# Reshaping a nanobody against a RES domain-containing protein

Our target is a RES domain-containing protein: MTSFRLVDEDYLESAFSGDGARLYGGRWNTPGVAVIYTAQSLSLAQLELLVHLEADDVLRRHWRYFAVEVDSRAILVCESWADLPPDYAAWPAPASTRALGERWIAESVSVGLSVPSAVTPGEHNILLNPAHPGYAAAVVVGAPRPLRLDRRLVKG

We start from this nanobody: QVQLVESGGGLVQAGGSLRLSCAASGSTFSDYPMGWYRQAPGKQRDFLAVIQTDGSTNYADSVKGRFTISRDNAKNTAYLQMNSLKVEDTAVYYCAAARPGSGNSAYWGQGTQVTVSS

Folding the sequences together gives this model.
Amino acid sequence: MTSFRLVDEDYLESAFSGDGARLYGGRWNTPGVAVIYTAQSLSLAQLELLVHLEADDVLRRHWRYFAVEVDSRAILVCESWADLPPDYAAWPAPASTRALGERWIAESVSVGLSVPSAVTPGEHNILLNPAHPGYAAAVVVGAPRPLRLDRRLVKG
Amino acid sequence: QVQLVESGGGLVQAGGSLRLSCAASGSTFSDYPMGWYRQAPGKQRDFLAVIQTDGSTNYADSVKGRFTISRDNAKNTAYLQMNSLKVEDTAVYYCAAARPGSGNSAYWGQGTQVTVSS
């Protein structure tokens, strides 16, 4: 399947190390744990970006996106593996989703995990474990391509 | 943009201690989680520790109990206190910072050499 990752052009070399998430944390990982966040669509990737950044910051930076080819057999659907925490979409990100992601990493359950988006109901993000022994065989990263955000998306 | 400069590296005997500093300049230091990594010759860069803006910390298992990360927002500086150093701790040590939001990459310093002799 194809998933999408949107990054700042200045940091393309570390786009697939998981270090941004390792340092800052995310909805599905505690700080200290490397996870690569991708979205099921490029439109979802843009929405996930927009909810975290100020309009001027988003418009001033130069964005690139990657199409990421992931072997579908290496992607586990979260709800098929574990009970989805009822507060999974809460703001700020709850301890329950971070604990679940930490278990997924610590047990090396799969290369990818399909989790529901807290931003768009019915859509999913694809988490990737860069430390999983199957990662290199299951994941093919495309060349980075420019993304020009439509200015109408960020009115301010 | 944040700019990061590491210092405090050098030669130390096994069992000794060093304190590394990471001076940040540019935008607001207090908005960024700060981390320390190291890279030995021919090895991948290893995560060591991270400190959040609220002061909470996380450590790699290999250094837990020996290394302590801290920050001083008034001085725009992060620190790594390294105790009970071993020859295996010999590496270039890098400071890192991250911005909010999933998908952002880390900012890196230039590194400082730490050499532990037996």

Every structure and every change in binding we discuss is computed by a model, not measured.

## 1. S105P

From what the model says, S105P likely diminishes binding sharply. In the binder's CDR3, S105 rests on target Y11 and hydrogen-bonds to its backbone and to target S14. Proline has neither a hydroxyl nor a backbone NH, and it may bend this version of the loop unfavorably.

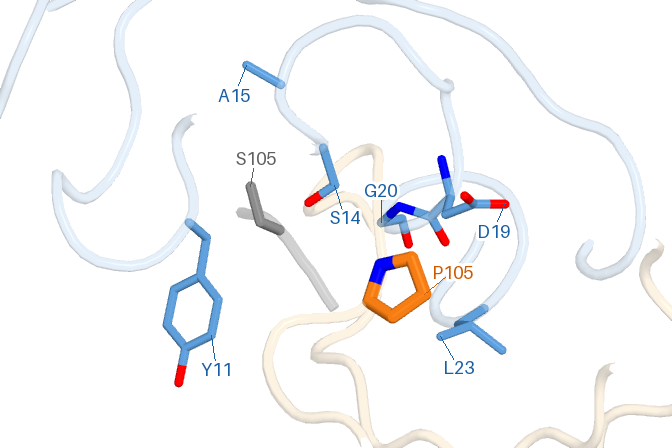
S105P laid onto the earlier pose, with the old side chain gray, the new one orange, and target residues including Y11 and S14 blue. Only one of the repeated predictions is pictured each time, with dashes for its possible hydrogen bonds; the text follows the consensus of the predictions, so the two can differ.

## 2. G35R, V50P, A106G

Combining G35R, V50P and A106G seems to diminish predicted affinity greatly. In the incumbent, our best design so far, V50 of CDR2 sits against target L23 and P31, while G35 and A106 only graze the target. The mutant cannot be placed reliably; perhaps arginine crowds target L23, or proline distorts the binder's strand.

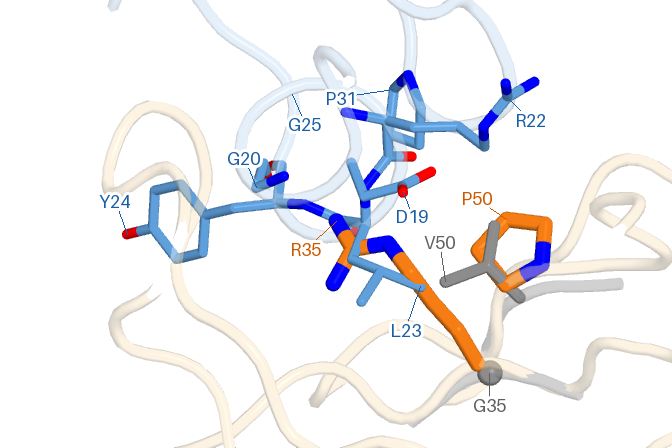
G35R and V50P laid onto the earlier pose, near target L23 and P31.

## 3. N104T

Following N104T, predicted affinity increases over the incumbent's. This CDR3 position trades a hydrogen bond to target R61 for one from its backbone to target R5, and binder A106 settles against target D19. Threonine's short, branched side chain may help seat the loop. We carry N104T forward.

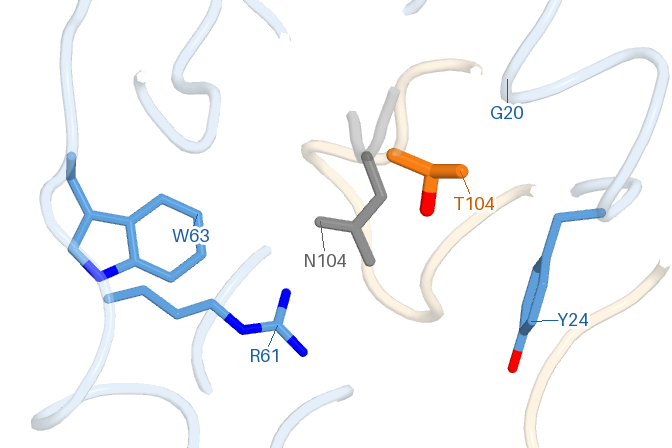
N104T with target Y24, R61 and W63.

## 4. A96M, G101W, Y107M

Per the model, A96M with G101W and Y107M probably impairs recognition severely. In the incumbent's CDR3, A96 just brushes target L23, G101 skims target Y24, H52 and L53, and Y107 leans on target Y11. Added bulk or the lost ring could be responsible, but no dependable pose emerges to tell us.

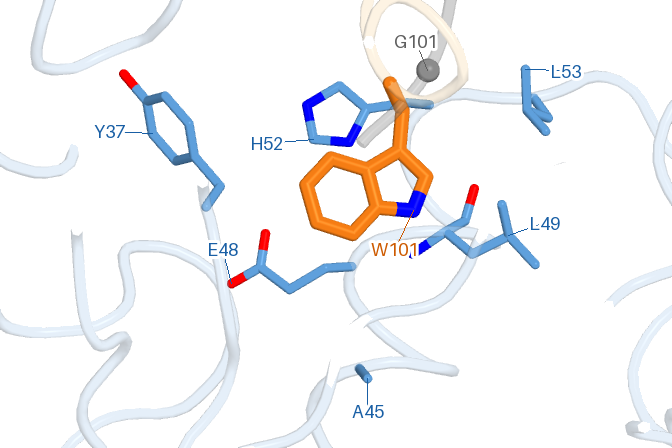
G101W with target L49, H52 and L53.

## 5. G101L, S102N, T104I

Together, G101L, S102N and T104I make modelled binding much weaker. L101 hardly reaches target Y24. N102 hydrogen-bonds to the backbone of target E48, the serine's former neighbor, and touches target H52. I104 finds hydrophobic partners in target L49, L53 and W63, but the backbone bond to target R5 goes, as does A106's packing against target D19. The new contacts apparently cannot compensate.

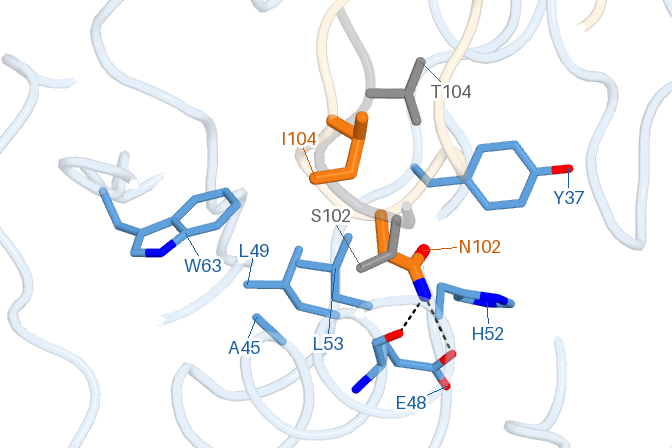
S102N and T104I with target E48, L49, H52, L53 and W63.

## 6. S105P

We now build S105P on the incumbent carrying T104, and it is predicted to be the far weaker binder. Here S105 simply rests against target Y11 and S14, so lost serine hydrogen bonds cannot be the whole story. Loop shape remains a plausible cause, though we have no trustworthy mutant structure.

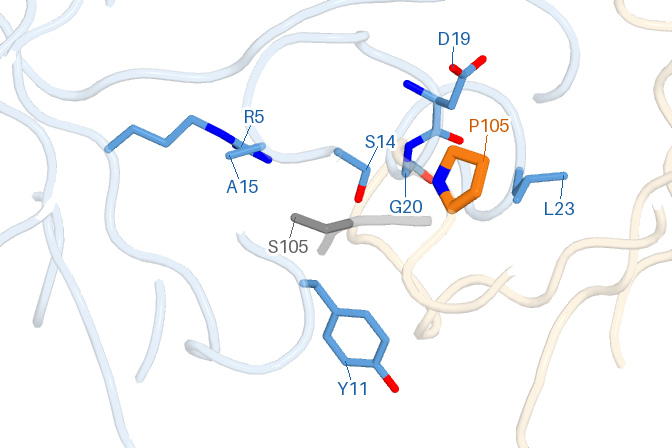
S105P laid onto the earlier pose, near target Y11 and S14.

## 7. P33V, V50W, Q52M

The model says that P33V, V50W and Q52M together likely diminish binding greatly. The original CDR1 and CDR2 residues cover target L23, Y24 and P31, with Q52 hydrogen-bonding to the L23 backbone. Methionine cannot supply that bond, and tryptophan may be too large, although the mutant's placement is uncertain.

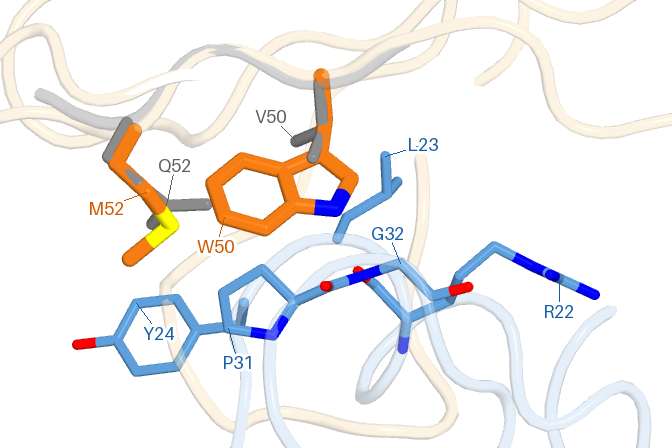
V50W and Q52M laid onto the earlier pose, near target L23 and P31.

## 8. A96I, T104I, Y107I

Introducing A96I, T104I and Y107I seems to cut computed affinity steeply. In the incumbent, A96 grazes target L23, T104's backbone bonds to target R5, and Y107 meets target Y11. The model finds no convincing arrangement with the isoleucines, which suggests that hydrophobicity alone does not make CDR3 fit.

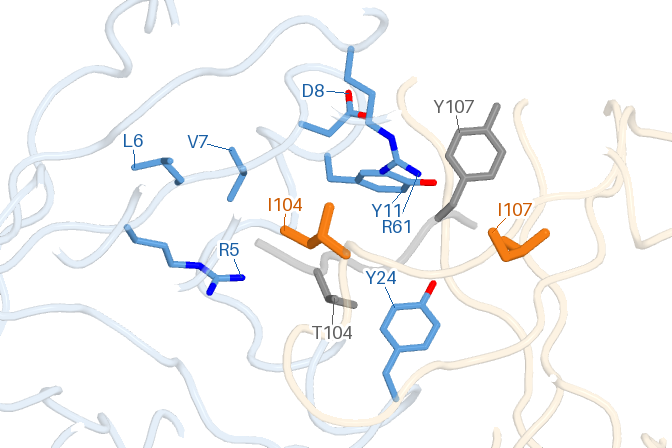
T104I and Y107I with target R5, Y11 and R61.

## 9. P33E, G101T, S105P

After P33E, G101T and S105P, predicted affinity falls far below the incumbent's. Glutamate brings charge to where P33 lies on target L23 and Y24, and threonine stiffens a lightly contacting glycine position. We get no reliable pose, and S105P, beside target Y11 and S14, is already costly alone in this background.

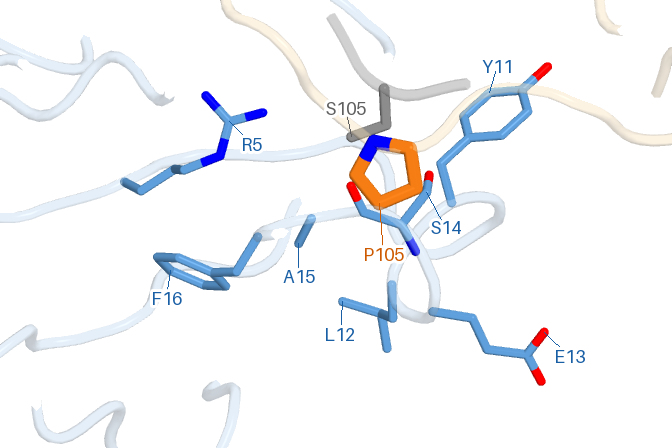
S105P laid onto the earlier pose, near target Y11, E13 and S14.

## 10. N58D, G103S, S105R

By the model's account, N58D, G103S and S105R probably impair recognition badly. N58 in CDR2 touches target P31, G103 skims the target strand from R5 to D8, and S105 lies on target Y11 and S14. New charges or lost flexibility might matter, but the mutant's contacts are too uncertain to say.

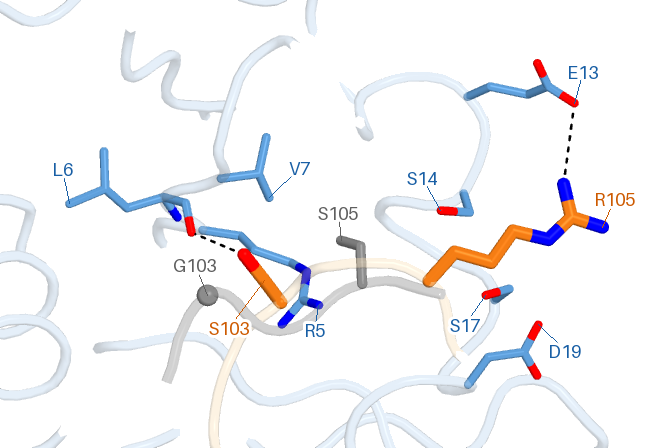
S105R and G103S with target R5, V7, S14 and D19.

## 11. A98M, P100Y, A106I

A98M, P100Y and A106I make predicted binding far weaker. The nanobody adopts a different pose. Position 98 moves from target L23 to P31, and 106 from target S14 and D19 to Y24. Position 100 leaves target Y24 for G25, G26, P31 and R98, with a backbone bond to target A93. These larger side chains may not fit the original arrangement together.

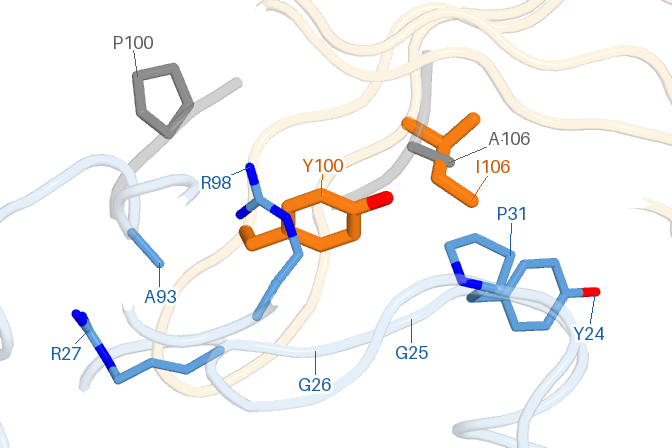
P100Y and A106I near target Y24, P31, A93 and R98, with the old binder laid onto the new pose.

## 12. G35D, R99N, Y107E

The mutant with G35D, R99N and Y107E is modelled as much the weaker binder. Binder R99 sits near the like charge of target R61, so removing it sounds attractive, but both R99 and Y107 also press against target Y11. With no clear pose, we can only suspect lost packing, or an aspartate poorly suited to neighboring target L23.

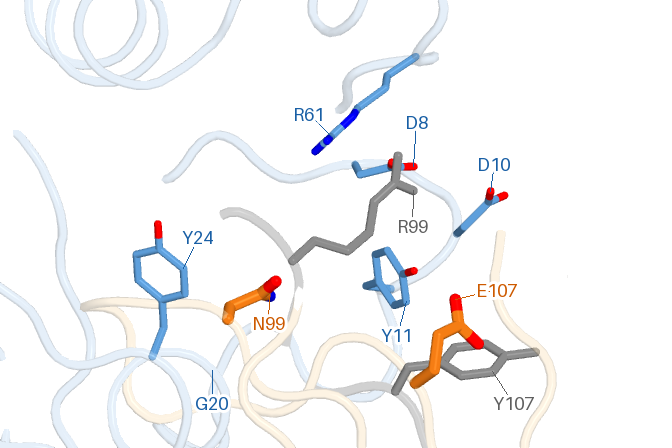
R99N and Y107E laid onto the earlier pose, near target Y11 and R61.

## 13. S102T

From what the model says, S102T likely has little or no effect on binding. Serine rests against target E48, whereas threonine only brushes a patch including target D8, Y11, L53 and W63. Those contacts do not explain the tie. The incumbent stays, with S102.

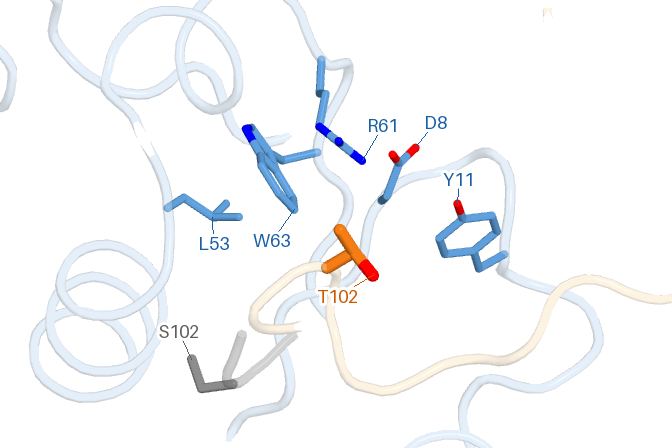
S102T near target D8, Y11, L53 and W63, with the old binder laid onto the new pose.

## 14. P33L, A98V, P100Y

The set P33L, A98V and P100Y seems to diminish expected affinity greatly. Each replacement enlarges a compact residue lying on target L23 or Y24. Crowding is a reasonable guess, though the model cannot settle on a placement.

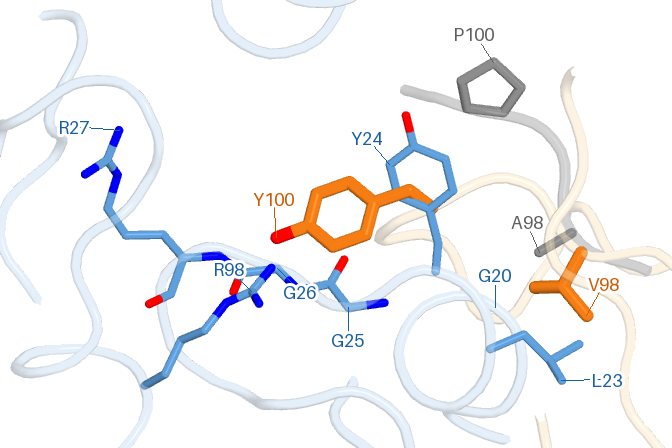
P100Y and A98V laid onto the earlier pose, near target L23 and Y24.

## 15. P33W, S105T, Y107M

With P33W, S105T and Y107M, computed affinity drops far below the incumbent's. Tryptophan may overfill P33's space against target L23 and Y24, while the other replacements alter residues that contact target Y11. The resulting complex is too uncertain to separate these effects.

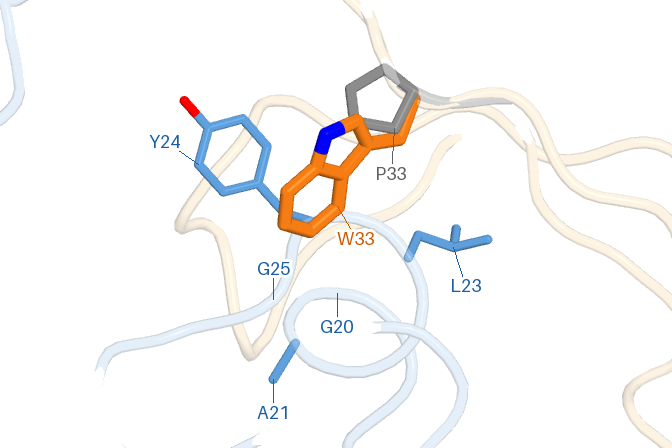
P33W laid onto the earlier pose, near target L23 and Y24.

## 16. P100R, S102T, A106V

Per the model, P100R with S102T and A106V probably enhances recognition. R100 keeps proline's contact with target Y24. T102 stays against target E48 and takes over the backbone bond to target R5 from T104. V106 gives up a backbone bond to target S14 but extends its packing from target D19 to L23, a natural partner for valine.

Elsewhere, binder Q1 hydrogen-bonds to target Y11, and P33 loses its packing on target L23. Since S102T alone is neutral, the gain presumably needs at least one of its companions. All three enter the incumbent.

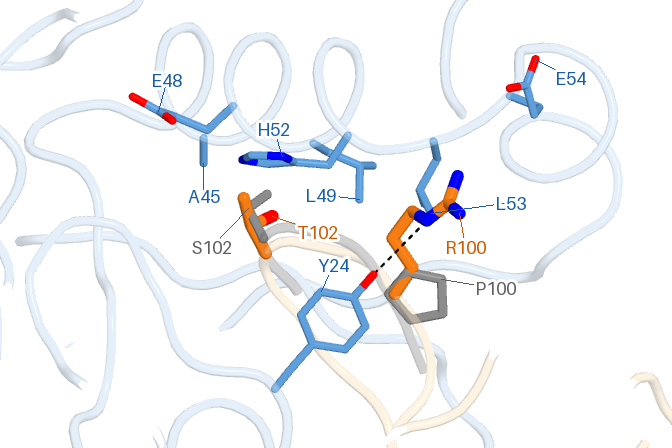
S102T and P100R with target Y24, E48 and H52.

## 17. V50M, Q52W, T102E

V50M, Q52W and T102E make modelled binding much weaker. V50 and Q52 fit around target L23 and P31, and tryptophan removes the amide that bonds to the L23 backbone. Glutamate at 102 could attract target R5 but repel target E48. Without a credible pose, these remain possibilities.

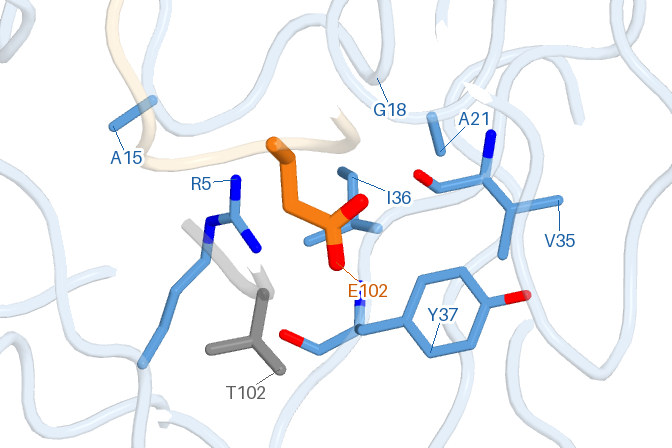
T102E laid onto the earlier pose, near target R5 and Y37.

## 18. P33A, D54G, S105P

Built from the incumbent, the mutant with P33A, D54G and S105P is predicted to be the stronger binder. A33 keeps the contact with target Y24, and position 54 in CDR2 has no lasting contact before or after. Where serine touches target Y11, P105 also reaches target D8 and D10.

Around it, G103 forms a backbone-to-backbone hydrogen bond with target D8, T102 gains a hydrogen bond to target R5, and R100 reaches target H52. In exchange, Q1 loses its bond to target Y11, and A98 and R99 stop packing against target Y24 and R61, respectively.

Why is proline acceptable now? The remodelled CDR3 may suit its rigid backbone, or the accompanying replacements may accommodate it. We keep all three.

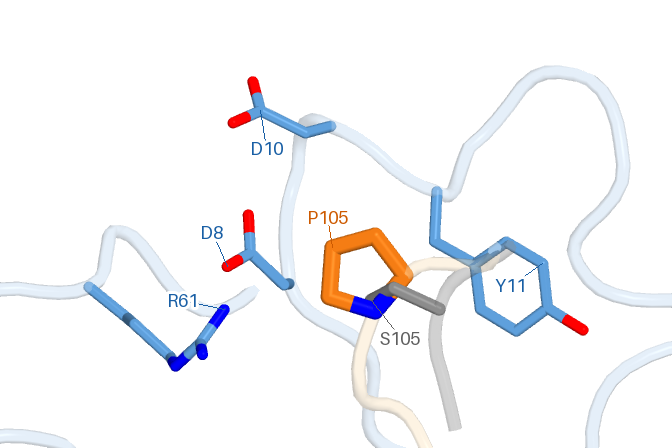
S105P with target D8, D10, Y11 and R61.

## What this target wants

Our best design carries P33A, D54G, P100R, S102T, N104T, S105P and A106V. Its interface is modelled with confidence, and its predicted binding is far better than at the start.

Here is its sequence: QVQLVESGGGLVQAGGSLRLSCAASGSTFSDYAMGWYRQAPGKQRDFLAVIQTGGSTNYADSVKGRFTISRDNAKNTAYLQMNSLKVEDTAVYYCAAARRGTGTPVYWGQGTQVTVSS

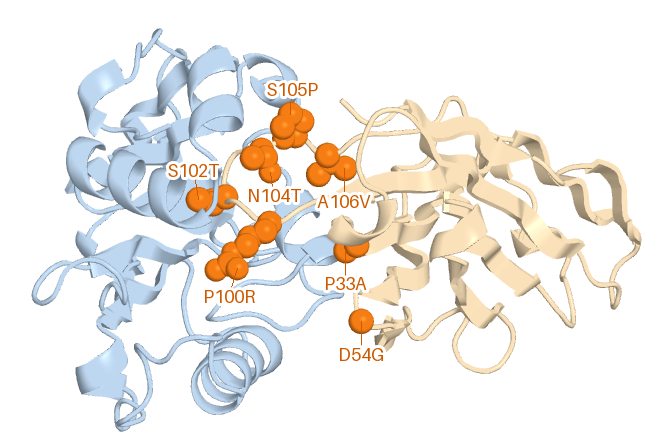
The whole final complex, with the target pale blue, the binder pale orange, and side chains that differ from the start as orange spheres.

The predictions favor preserving the surface that meets target D19, R22, L23 and P31. Binder framework Y37 hydrogen-bonds to target D19, and aromatic F47 lies against target R22 and G32. In CDR2, V50 and N58 supply modestly sized packing groups, and Q52 offers an amide to the target L23 backbone. Beside target L23 and Y24, small nonpolar residues are favored: alanine at 33 and 98, and valine at 106.

Along CDR3, the model favors R99 in a salt bridge with target D57, despite nearby target R61, and a long arginine at 100 against target Y24 and H52. Compact residues follow: T102 bonding to target R5, G103 to target D8, T104 touching target L53, and P105 against target D8, D10 and Y11.

The predictions discourage bulky replacements at 33, 50, 52 and 98, and the loss of G35, G101 or Y107, although those were tested only in combinations. They also warn against judging a replacement apart from its neighbors: proline at 105 is strongly disfavored in the earlier backgrounds, yet belongs to the best predicted design.